Client: The target is a UspA domain-containing protein from Actiniaria, the sea anemones. Its sequence: MSEEPKKSRVVIAVDGSEHSDRAFDFYSKSMHRKDDEVLLIHANDFADRHTQEHHHNVATVESLDRWLERCTKESKKLLSSFEKKCKENKFNCKLFTKIGKPGEVICEFMEEKNADQIVLGCRGQDTLRRTLMGSVSDYCIRHATKPVTVVPPPNRESHGFINRANNAD
The binder is a nanobody, numbered straight along its chain. The starting sequence: QVQLVESGGGLVQAGGSLRLSCTASGRTDDISEMAWFRQAPGKEREFLATVRVKKDTVYYMDSVKGRFTISRDKGKNTVYLQMDSLKPEDTAVYYCTAQDDGGELPYYWGQGTQVTVSS

The predicted pose of the binder on its target:
């Protein structure tokens, strides 16, 4: 069968936080080009979930199945919400989940799919303090072989450090 | 539909080695990734290692890095877990999983194989 002419293949990493919503919205409003292929990816870091589940007391044998069901349901729900946005905007999109540390997963996924760029939030669900950059975006900037767009949080005071330094010039 | 069958478990002395295998059958063409988990008695399940089928890229949890090796036999849809320098704390049921390219979490699981490491 015929191959589609290649436009931009854009990886958008999502994790259920407002930061990934904002990154998607920015791509949608300001970056999207006709015929782009949007590759939505959710990375499941089981190590982080194991730590959180340990605090809830030890699960039984049945918790393995329940844990898998919850992760699958949560990932489907998250990705479906972004798929709905894609359909409303008539974007071409595909949905993916992978196991592993998010930054490593996202960078490997980009190469595996021969994508052209990555779009993600400056912070993620694990970034709850005043920091300039979360660990996932930092990893992607340092390791990706293709352009990375990091979408910052809106004009909050922690973001203002950068703005104040620039304005002082 | 994909079925996964693990084998190779058993009883081994501390310091010994075992090689687990997991063979996928059924509709295997879309499998993009195969992985190993384990669950020790009374503990939460633990992710160990994964191999991505297209480039054979591997990833290990730090707890097993250097002692365990994941590998794959392309011709047989089989993934292996070579376990060296085994310790009593490696005693667990070991599970194989597979994920297809449709982007869902791994939803094909094997029945598990018991590994028991005696002191």
């Amino acid at each position: 069968m015929s191959e589609e002419p290649k436009k931009s293949r854009v990886v958008i990493a999502v994790d259920g936080s407002e930061h990934s919503d904002r990154a998607f919205d920015f791509y949608s409003k300001s970056m999207h080009r006709k015929d782009d292929e949007v590759l939505l990816i959710h990375a499941n870091d089981f190590a982080d979930r194991h730590t959180q589940e340990h605090h809830h007391n030890v699960a039984t044998v049945e918790s393995l199945d329940r844990w898998l069901e919850r992760c699958t349901k949560e990932s489907k729900k998250l990705l479906s919400s972004f798929e709905k946005k894609c359909k409303e905007n008539k974007f071409n999109c595909k949905l993916f989940t992978k196991i592993g540390k998010p930054g490593e997963v996202i960078c490997e996924f980009m190469e595996e799919k021969n994508a052209d760029q990555i779009v993600l939030g400056c912070r993620g669900q694990d970034t709850l303090r005043r920091t300039l950059m979360g660990s996932v975006s930092d990893y992607c900037i340092r390791h990706a072989t293709k352009p990375v767009t990091v979408v910052p949080p809106p004009n909050r005071e922690s973001h203002g450090f950068i703005n104040r330094a620039n304005n002082a010039d | 539909q994909v079925q996964l069958v693990e084998s190779g478990g058993g009883l081994v002395q501390a310091g010994g080695s075992l090689r687990l295998s997991c063979t996928a059958s059924g509709r295997t063409d879309d499998i993009s990734e195969m992985a190993w988990f384990r669950q020790a008695p009374g503990k939460e399940r633990e992710f160990l290692a994964t191999v991505r089928v297209k480039k054979d890229t591997v990833y290990y949890m730090d707890s097993v890095k250097g002692r365990f090796t994941i590998s794959r036999d392309k011709g047989k849809n089989t993934v292996y877990l070579q376990m060296d320098s085994l310790k009593p704390e490696d005693t667990a049921v070991y599970y194989c999983t597979a994920q297809d390219d449709g982007g869902e979490l791994p939803y094909y699981w094997g029945q598990g194989t018991q590994v028991t490491v005696s002191s």
Where does it sit?

Consultant: In the model, its loops cover the target's strand L95 to I99 and the acidic helix carrying E104, E108, E111 and E112. R52 in CDR2 pairs with E108, D101 in CDR3 with K113, and E104 in CDR3 with K76. The framework residues F37, F47 and W109 lie against greasy target residues such as F46, L64 and I99. Structures and outcomes alike are computed by a prediction model; nothing here is measured at the bench.

Client: The first variant combines R52D, Y59G and G103Q. R52 bonds to I99's backbone and pairs with E108, Y59 rests on G100 and K101, and G103 shares backbone hydrogen bonds with the target's T97. What does the model say?

Consultant: The variant is predicted to be harmful, so the template stays. No trustworthy placement emerges, so there are no new contacts to read. D52 would put a negative charge near E108, a likely problem, but the three swaps can't be separated.

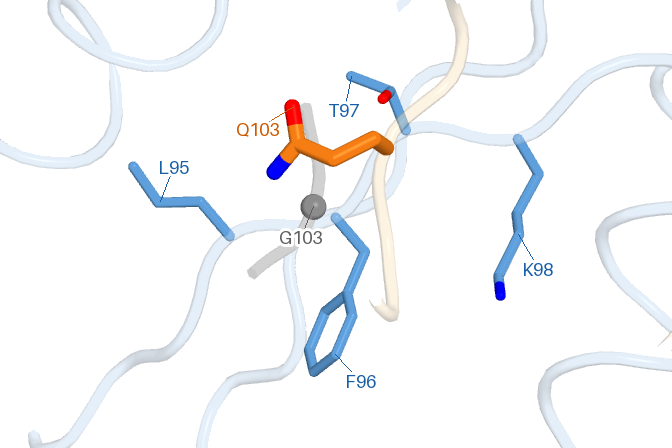
The G103Q swap laid onto the earlier design's pose, old side chain gray and new one orange, with the target's L95, F96, T97 and K98 in blue. Here and below, any dashes link polar atoms that lie close in one sampled model; the text counts only contacts that most of the models share.

Client: Next is G102R alone. G102, in CDR3, only grazes the target's L95. Does a long, charged side chain change anything?

Consultant: It is predicted to be harmless, level with the template, which stays. R102 finds no lasting partner on the target, and the backbone bond between G103 and T97 disappears. Probably the new charge simply has nothing to pair with.

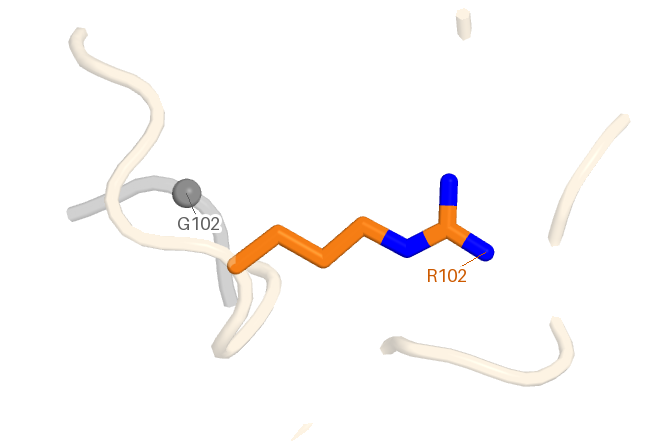
The G102R swap, with no target residue close enough to be drawn.

Client: Then E33W, L105F and P106L together. E33, in CDR1, grazes K98 and I99; L105 packs against T72 and T97; P106 has no steady contact.

Consultant: This one scores below the template, which is kept. The model can't place the variant reliably, so the contacts don't explain the result. The bulk of W33 and F105 may be hard to fit, but that is a guess about a set of three.

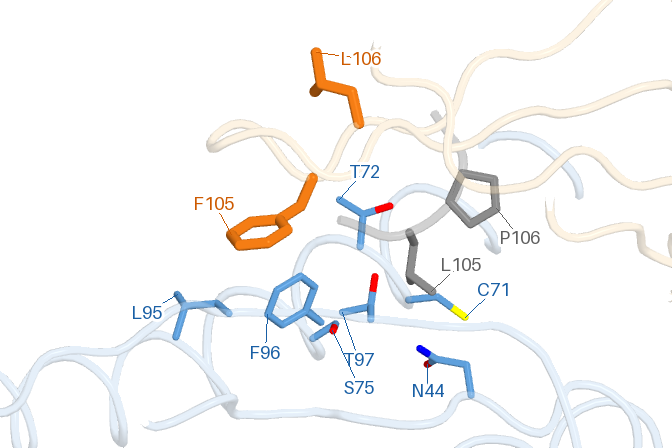
The L105F and P106L swaps laid onto the earlier design's pose, near the target's N44, C71, T72, S75, L95, F96 and T97.

Client: Now E33Q, K54L and E104G. E33 still grazes K98 and I99, K54 in CDR2 brushes E112, and the binder's E104 holds its salt bridge with K76.

Consultant: The trio is predicted to be very helpful, far above the template, and becomes the new one. Q33 hydrogen-bonds to I99's backbone and packs on its side chain, while L54 lies against E112. G104 touches nothing steadily, so the K76 salt bridge is gone. F37 trades I99 for L64 and L68. Q33's neutral, polar side chain plausibly suits the strand, but no swap can claim the gain alone.

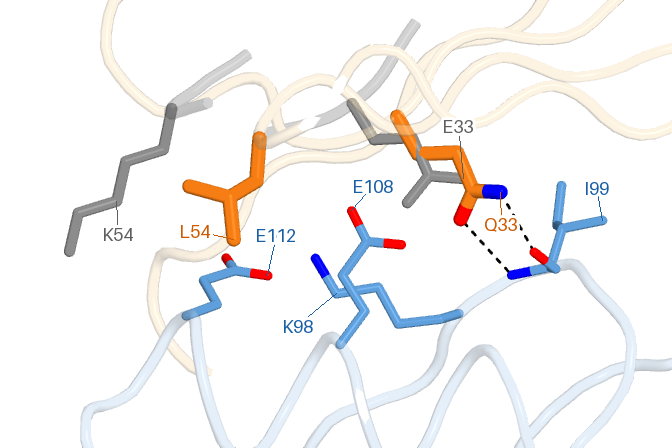
The E33Q and K54L swaps beside the target's K98, I99, E108 and E112.

Client: On that template, G104M. G104 has no steady contact. What does a flexible, greasy side chain do there?

Consultant: M104 is predicted to be harmless: no real change, so it isn't carried forward. The methionine does pack on K76, L79 and L95, yet F37 loses L64 and L68, and Q39 loses S63. The new packing probably just offsets what the framework gives up.

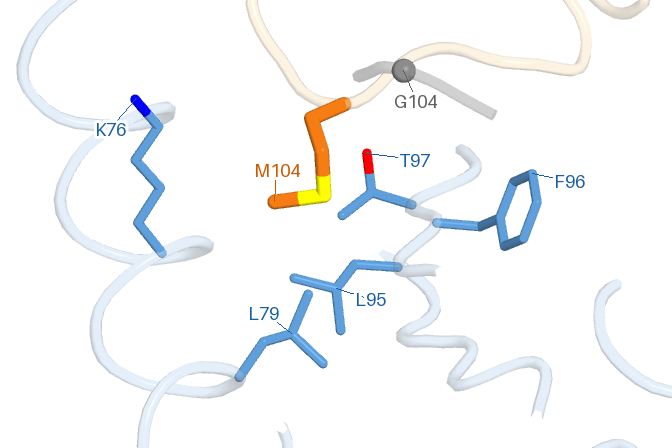
The G104M swap, with the old binder laid onto the new pose, near the target's K76, L79, L95, F96 and T97.

Client: R52Y next. R52 bonds to I99's backbone, and both packs on and pairs with E108.

Consultant: Again the score is about level, and the template stands. Y52 keeps the bond to I99's backbone and the packing on E108, but an uncharged tyrosine can't form the salt bridge. That charge pair is apparently dispensable when the other contacts remain.

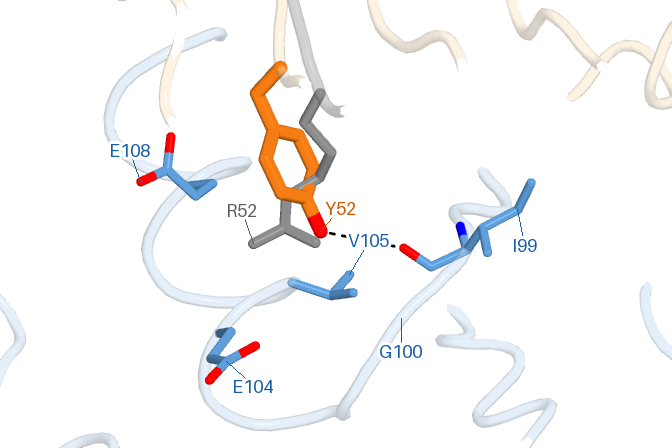
The R52Y swap beside the target's I99, G100, E104, V105 and E108.

Client: T97D now, meaning the binder's own T97, at the start of CDR3. It barely reaches the target's L68.

Consultant: T97D is predicted to be harmful, and the template is unchanged. D97 only skims I99. Elsewhere, Q99 loses its bond to the backbone of the target's T97, and Y107 loses I99. A negative charge facing greasy neighbours is the likely trouble.

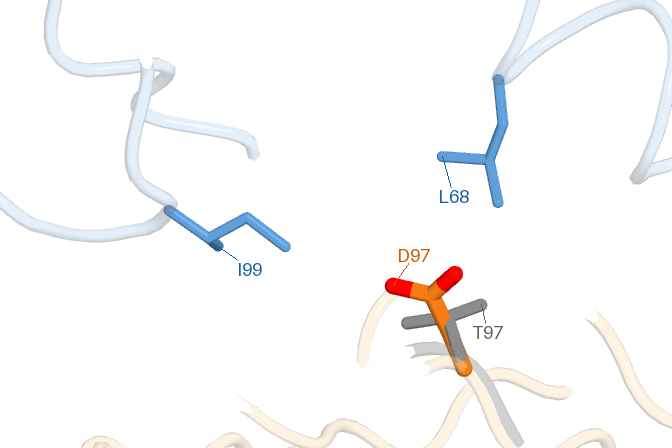
The T97D swap in the binder, near the target's L68 and I99.

Client: What about T50R? T50, in CDR2, packs on I99.

Consultant: It scores far below the template, which stays. The model finds no dependable pose for it. Since this is a single swap, the loss belongs to R50: a long, charged side chain probably can't replace a small one against greasy I99.

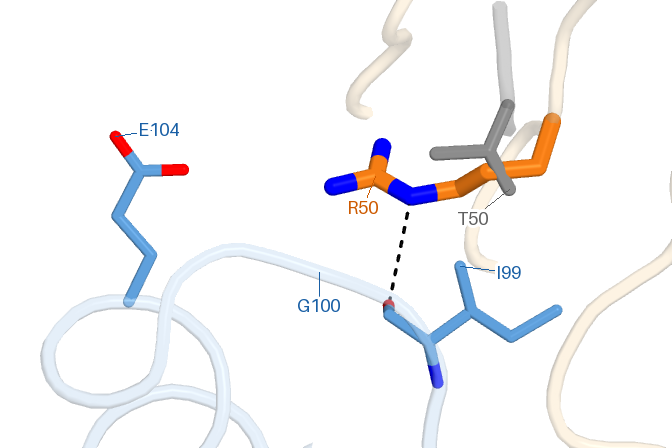
The T50R swap near the target's I99, G100 and E104.

Client: Q33I with K55G, then. Q33 bonds to I99's backbone and packs on I99; K55, in CDR2, pairs with E111.

Consultant: The pair is predicted to be very harmful, and neither swap is kept. No convincing placement comes back. I33 has no side-chain group to hydrogen-bond with, and G55 has no charge to offer E111. Either loss could matter, and the pair doesn't say which.

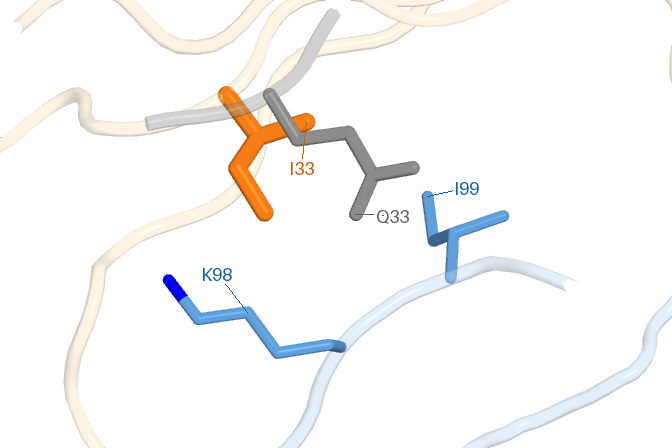
The Q33I swap beside the target's K98 and I99.

Client: Next, T57I, Q99E and G103W. T57 hydrogen-bonds to E108, Q99 bonds to the backbone of the target's T97, and G103 barely meets L95.

Consultant: Together they score below the template, so it remains. W103 packs on K76, L79 and L95, and R45 gains a salt bridge with E62. But I57 touches nothing steadily, and E99 only grazes T97 and K98. Isoleucine can't replace threonine's hydrogen bond to E108, which may contribute, though the three swaps are tangled together.

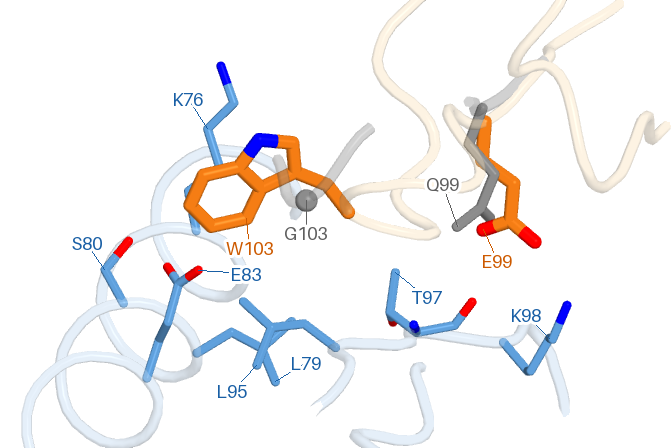
The G103W and Q99E swaps, with the old binder laid onto the new pose, near the target's K76, L79, S80, E83, L95, T97 and K98.

Client: Position 52 again, now R52L. The template's R52 still bonds to I99's backbone and pairs with E108.

Consultant: R52L is predicted to be helpful, and it becomes the new template. L52 gives up both polar links and packs on V105 and E108 instead. L54 also gains packing on E108 and a backbone hydrogen bond to it, while F37 swaps L64 and L68 for I99. A greasy side chain probably suits V105 better than a charged one.

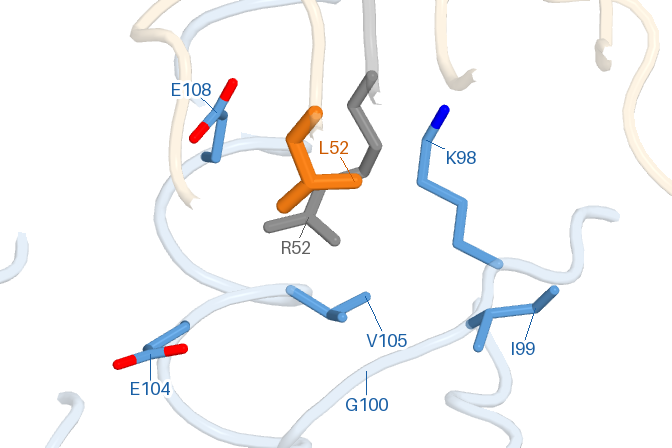
The R52L swap near the target's K98, I99, G100, E104, V105 and E108.

Client: D30S and Q99D come together. D30, in CDR1, has no steady contact, and Q99 bonds to the backbone of the target's T97.

Consultant: The pair scores above the template and replaces it. Neither S30 nor D99 makes a steady contact of its own. Instead the whole pose shifts: Y59 now packs on D45 and hydrogen-bonds to the backbones of F46 and A47, while F37 leaves F46, W67 and I99. The gain may come through Y59's new bonds, but the contacts don't show which swap moves the pose.

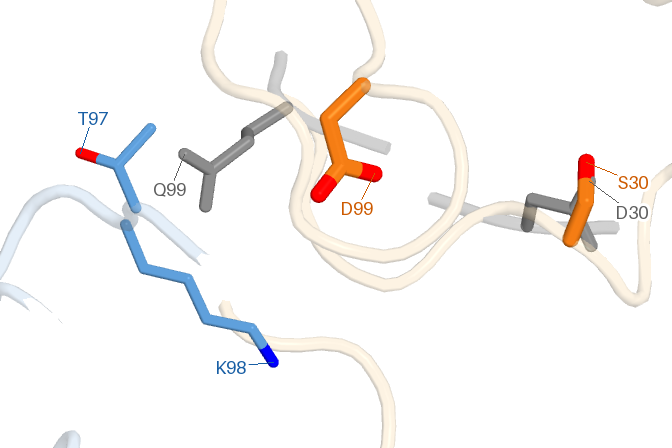
The Q99D and D30S swaps near the target's T97 and K98.

Client: Three neighbours in CDR2 follow: V53I, L54I and K55Q. V53 grazes E108. L54 packs on E108, E111 and E112, K55 pairs with E111, and the backbones of both bond to E108.

Consultant: This variant is predicted to be harmful, so the template holds. I53 adds a backbone bond to E108, but I54 no longer packs on E111, and Q55 touches E111 without a salt bridge. The lost positive charge beside an acidic helix is a plausible cause, though not an isolated one.

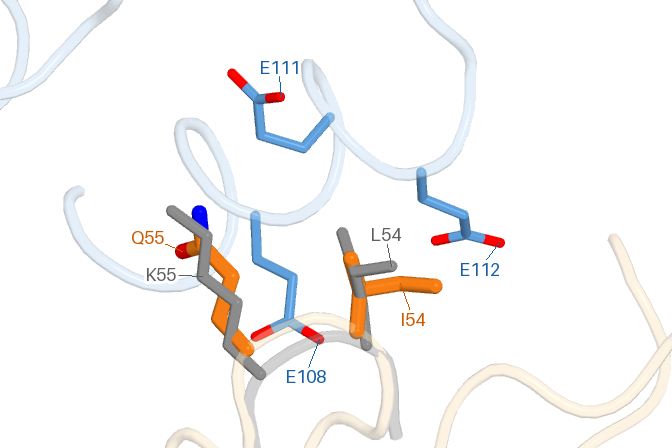
The L54I and K55Q swaps beside the target's E108, E111 and E112.

Client: L54V, G104A and L105I? L54 spans the three glutamates, G104 shares a backbone bond with the target's T97, and L105 packs on I99.

Consultant: The trio scores below the template, which is retained. V54 keeps E108 and E112 but drops E111, and A104 merely grazes T97. I105 does gain a backbone bond to T97 and packing on K98. The shorter valine probably covers less of the helix, but its share of the loss is unknown.

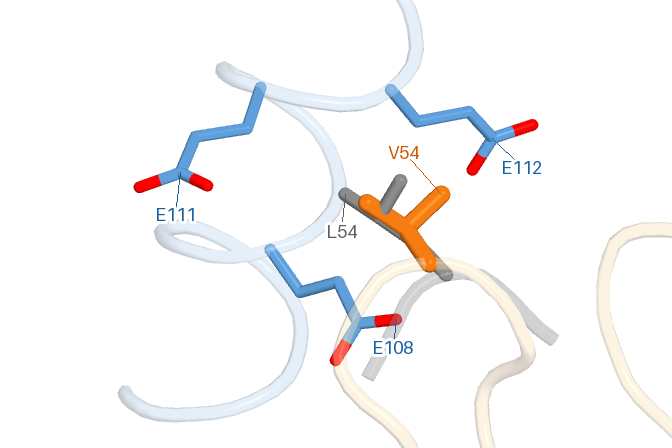
The L54V swap beside the target's E108, E111 and E112.

Client: K55H with L105V. K55 pairs with E111 and L105 packs on I99, as before.

Consultant: Predicted to be harmless: the score barely moves, and the template stays. H55 hydrogen-bonds to E111 in place of the salt bridge, and V105 still packs on I99. D101 loses its pairing with K113. Keeping a polar link to E111 may be enough at position 55.

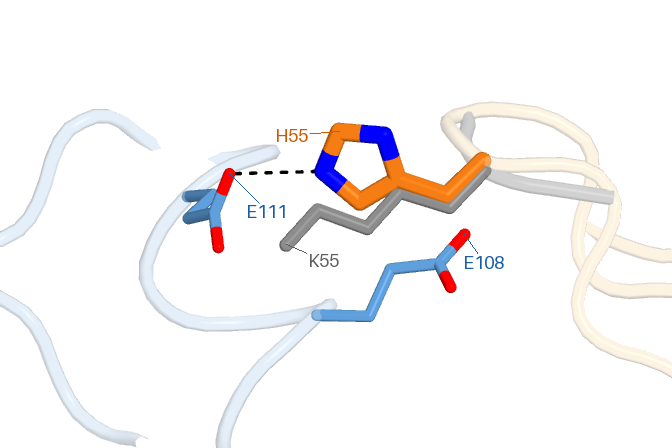
The K55H swap beside the target's E108 and E111.

Client: And K55R, with the same starting contacts at K55?

Consultant: It makes no real difference, so the template is kept. R55 repeats the salt bridge with E111 and the contacts with E108, though G104 loses its backbone bond with T97. One positive charge replaces another, which fits the level result.

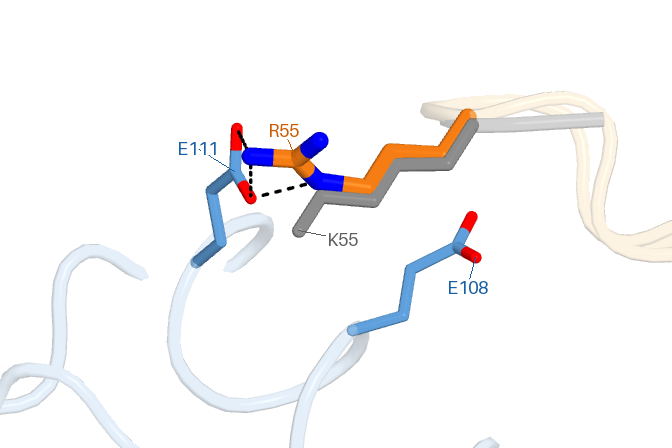
The K55R swap beside the target's E108 and E111.

Client: Now Q33V, Y59R and D101F. Q33 bonds to I99's backbone, D101 pairs with K113, and Y59 bonds to D45 and to the backbones of F46 and A47.

Consultant: The variant is predicted to be very harmful, far below the template, which stays. The model offers no credible pose. V33 can't hydrogen-bond through its side chain, F101 can't pair with K113, and R59 brings a positive charge near K101. Any of these could contribute.

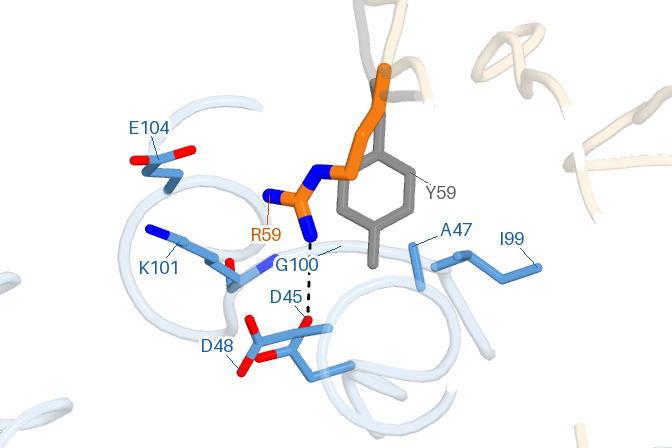
The Y59R swap near the target's D45, A47, D48, I99, G100, K101 and E104.

Client: So which design finishes on top?

Consultant: The template set by D30S and Q99D, which also carries E33Q, R52L, K54L and E104G. It is predicted to score far above the start, with a confidently modelled interface: QVQLVESGGGLVQAGGSLRLSCTASGRTDSISQMAWFRQAPGKEREFLATVLVLKDTVYYMDSVKGRFTISRDKGKNTVYLQMDSLKPEDTAVYYCTADDDGGGLPYYWGQGTQVTVSS

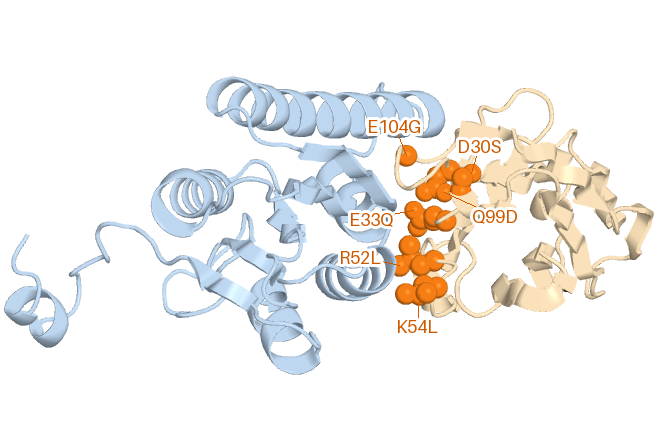
The whole final complex, target pale blue and binder pale orange, with the side chains that differ from the start as orange spheres.

Client: What does this target want from a binder?

Consultant: Around I99, the predictions favor a small residue at 50, where arginine alone is very harmful, and a polar, neutral one at 33. Q33 arrives in a helpful trio, and both greasy replacements sit in failing sets. A negative charge at 97 is best avoided.

Against the acidic helix, they favor leucine at 52, the clearest single gain; tyrosine there merely matches arginine. Leucine at 54 spans the glutamates, while isoleucine and valine appear only in losing sets. Position 55 wants a side chain that can bond to E111: lysine, arginine and histidine all serve, while glycine and glutamine occur in losing company. T57's hydrogen bond to E108 looks worth keeping, on less certain evidence.

Y59 is worth keeping for its bonds near F46 and A47, though its replacements are never tested alone. In CDR3, L105 packs on I99 and valine does as well. Charge pairs there deserve less faith: the best design lacks the one with K76, and losing the one with K113 does no harm in the K55H variant. Extra bulk at 102 or 104 brings no gain by itself.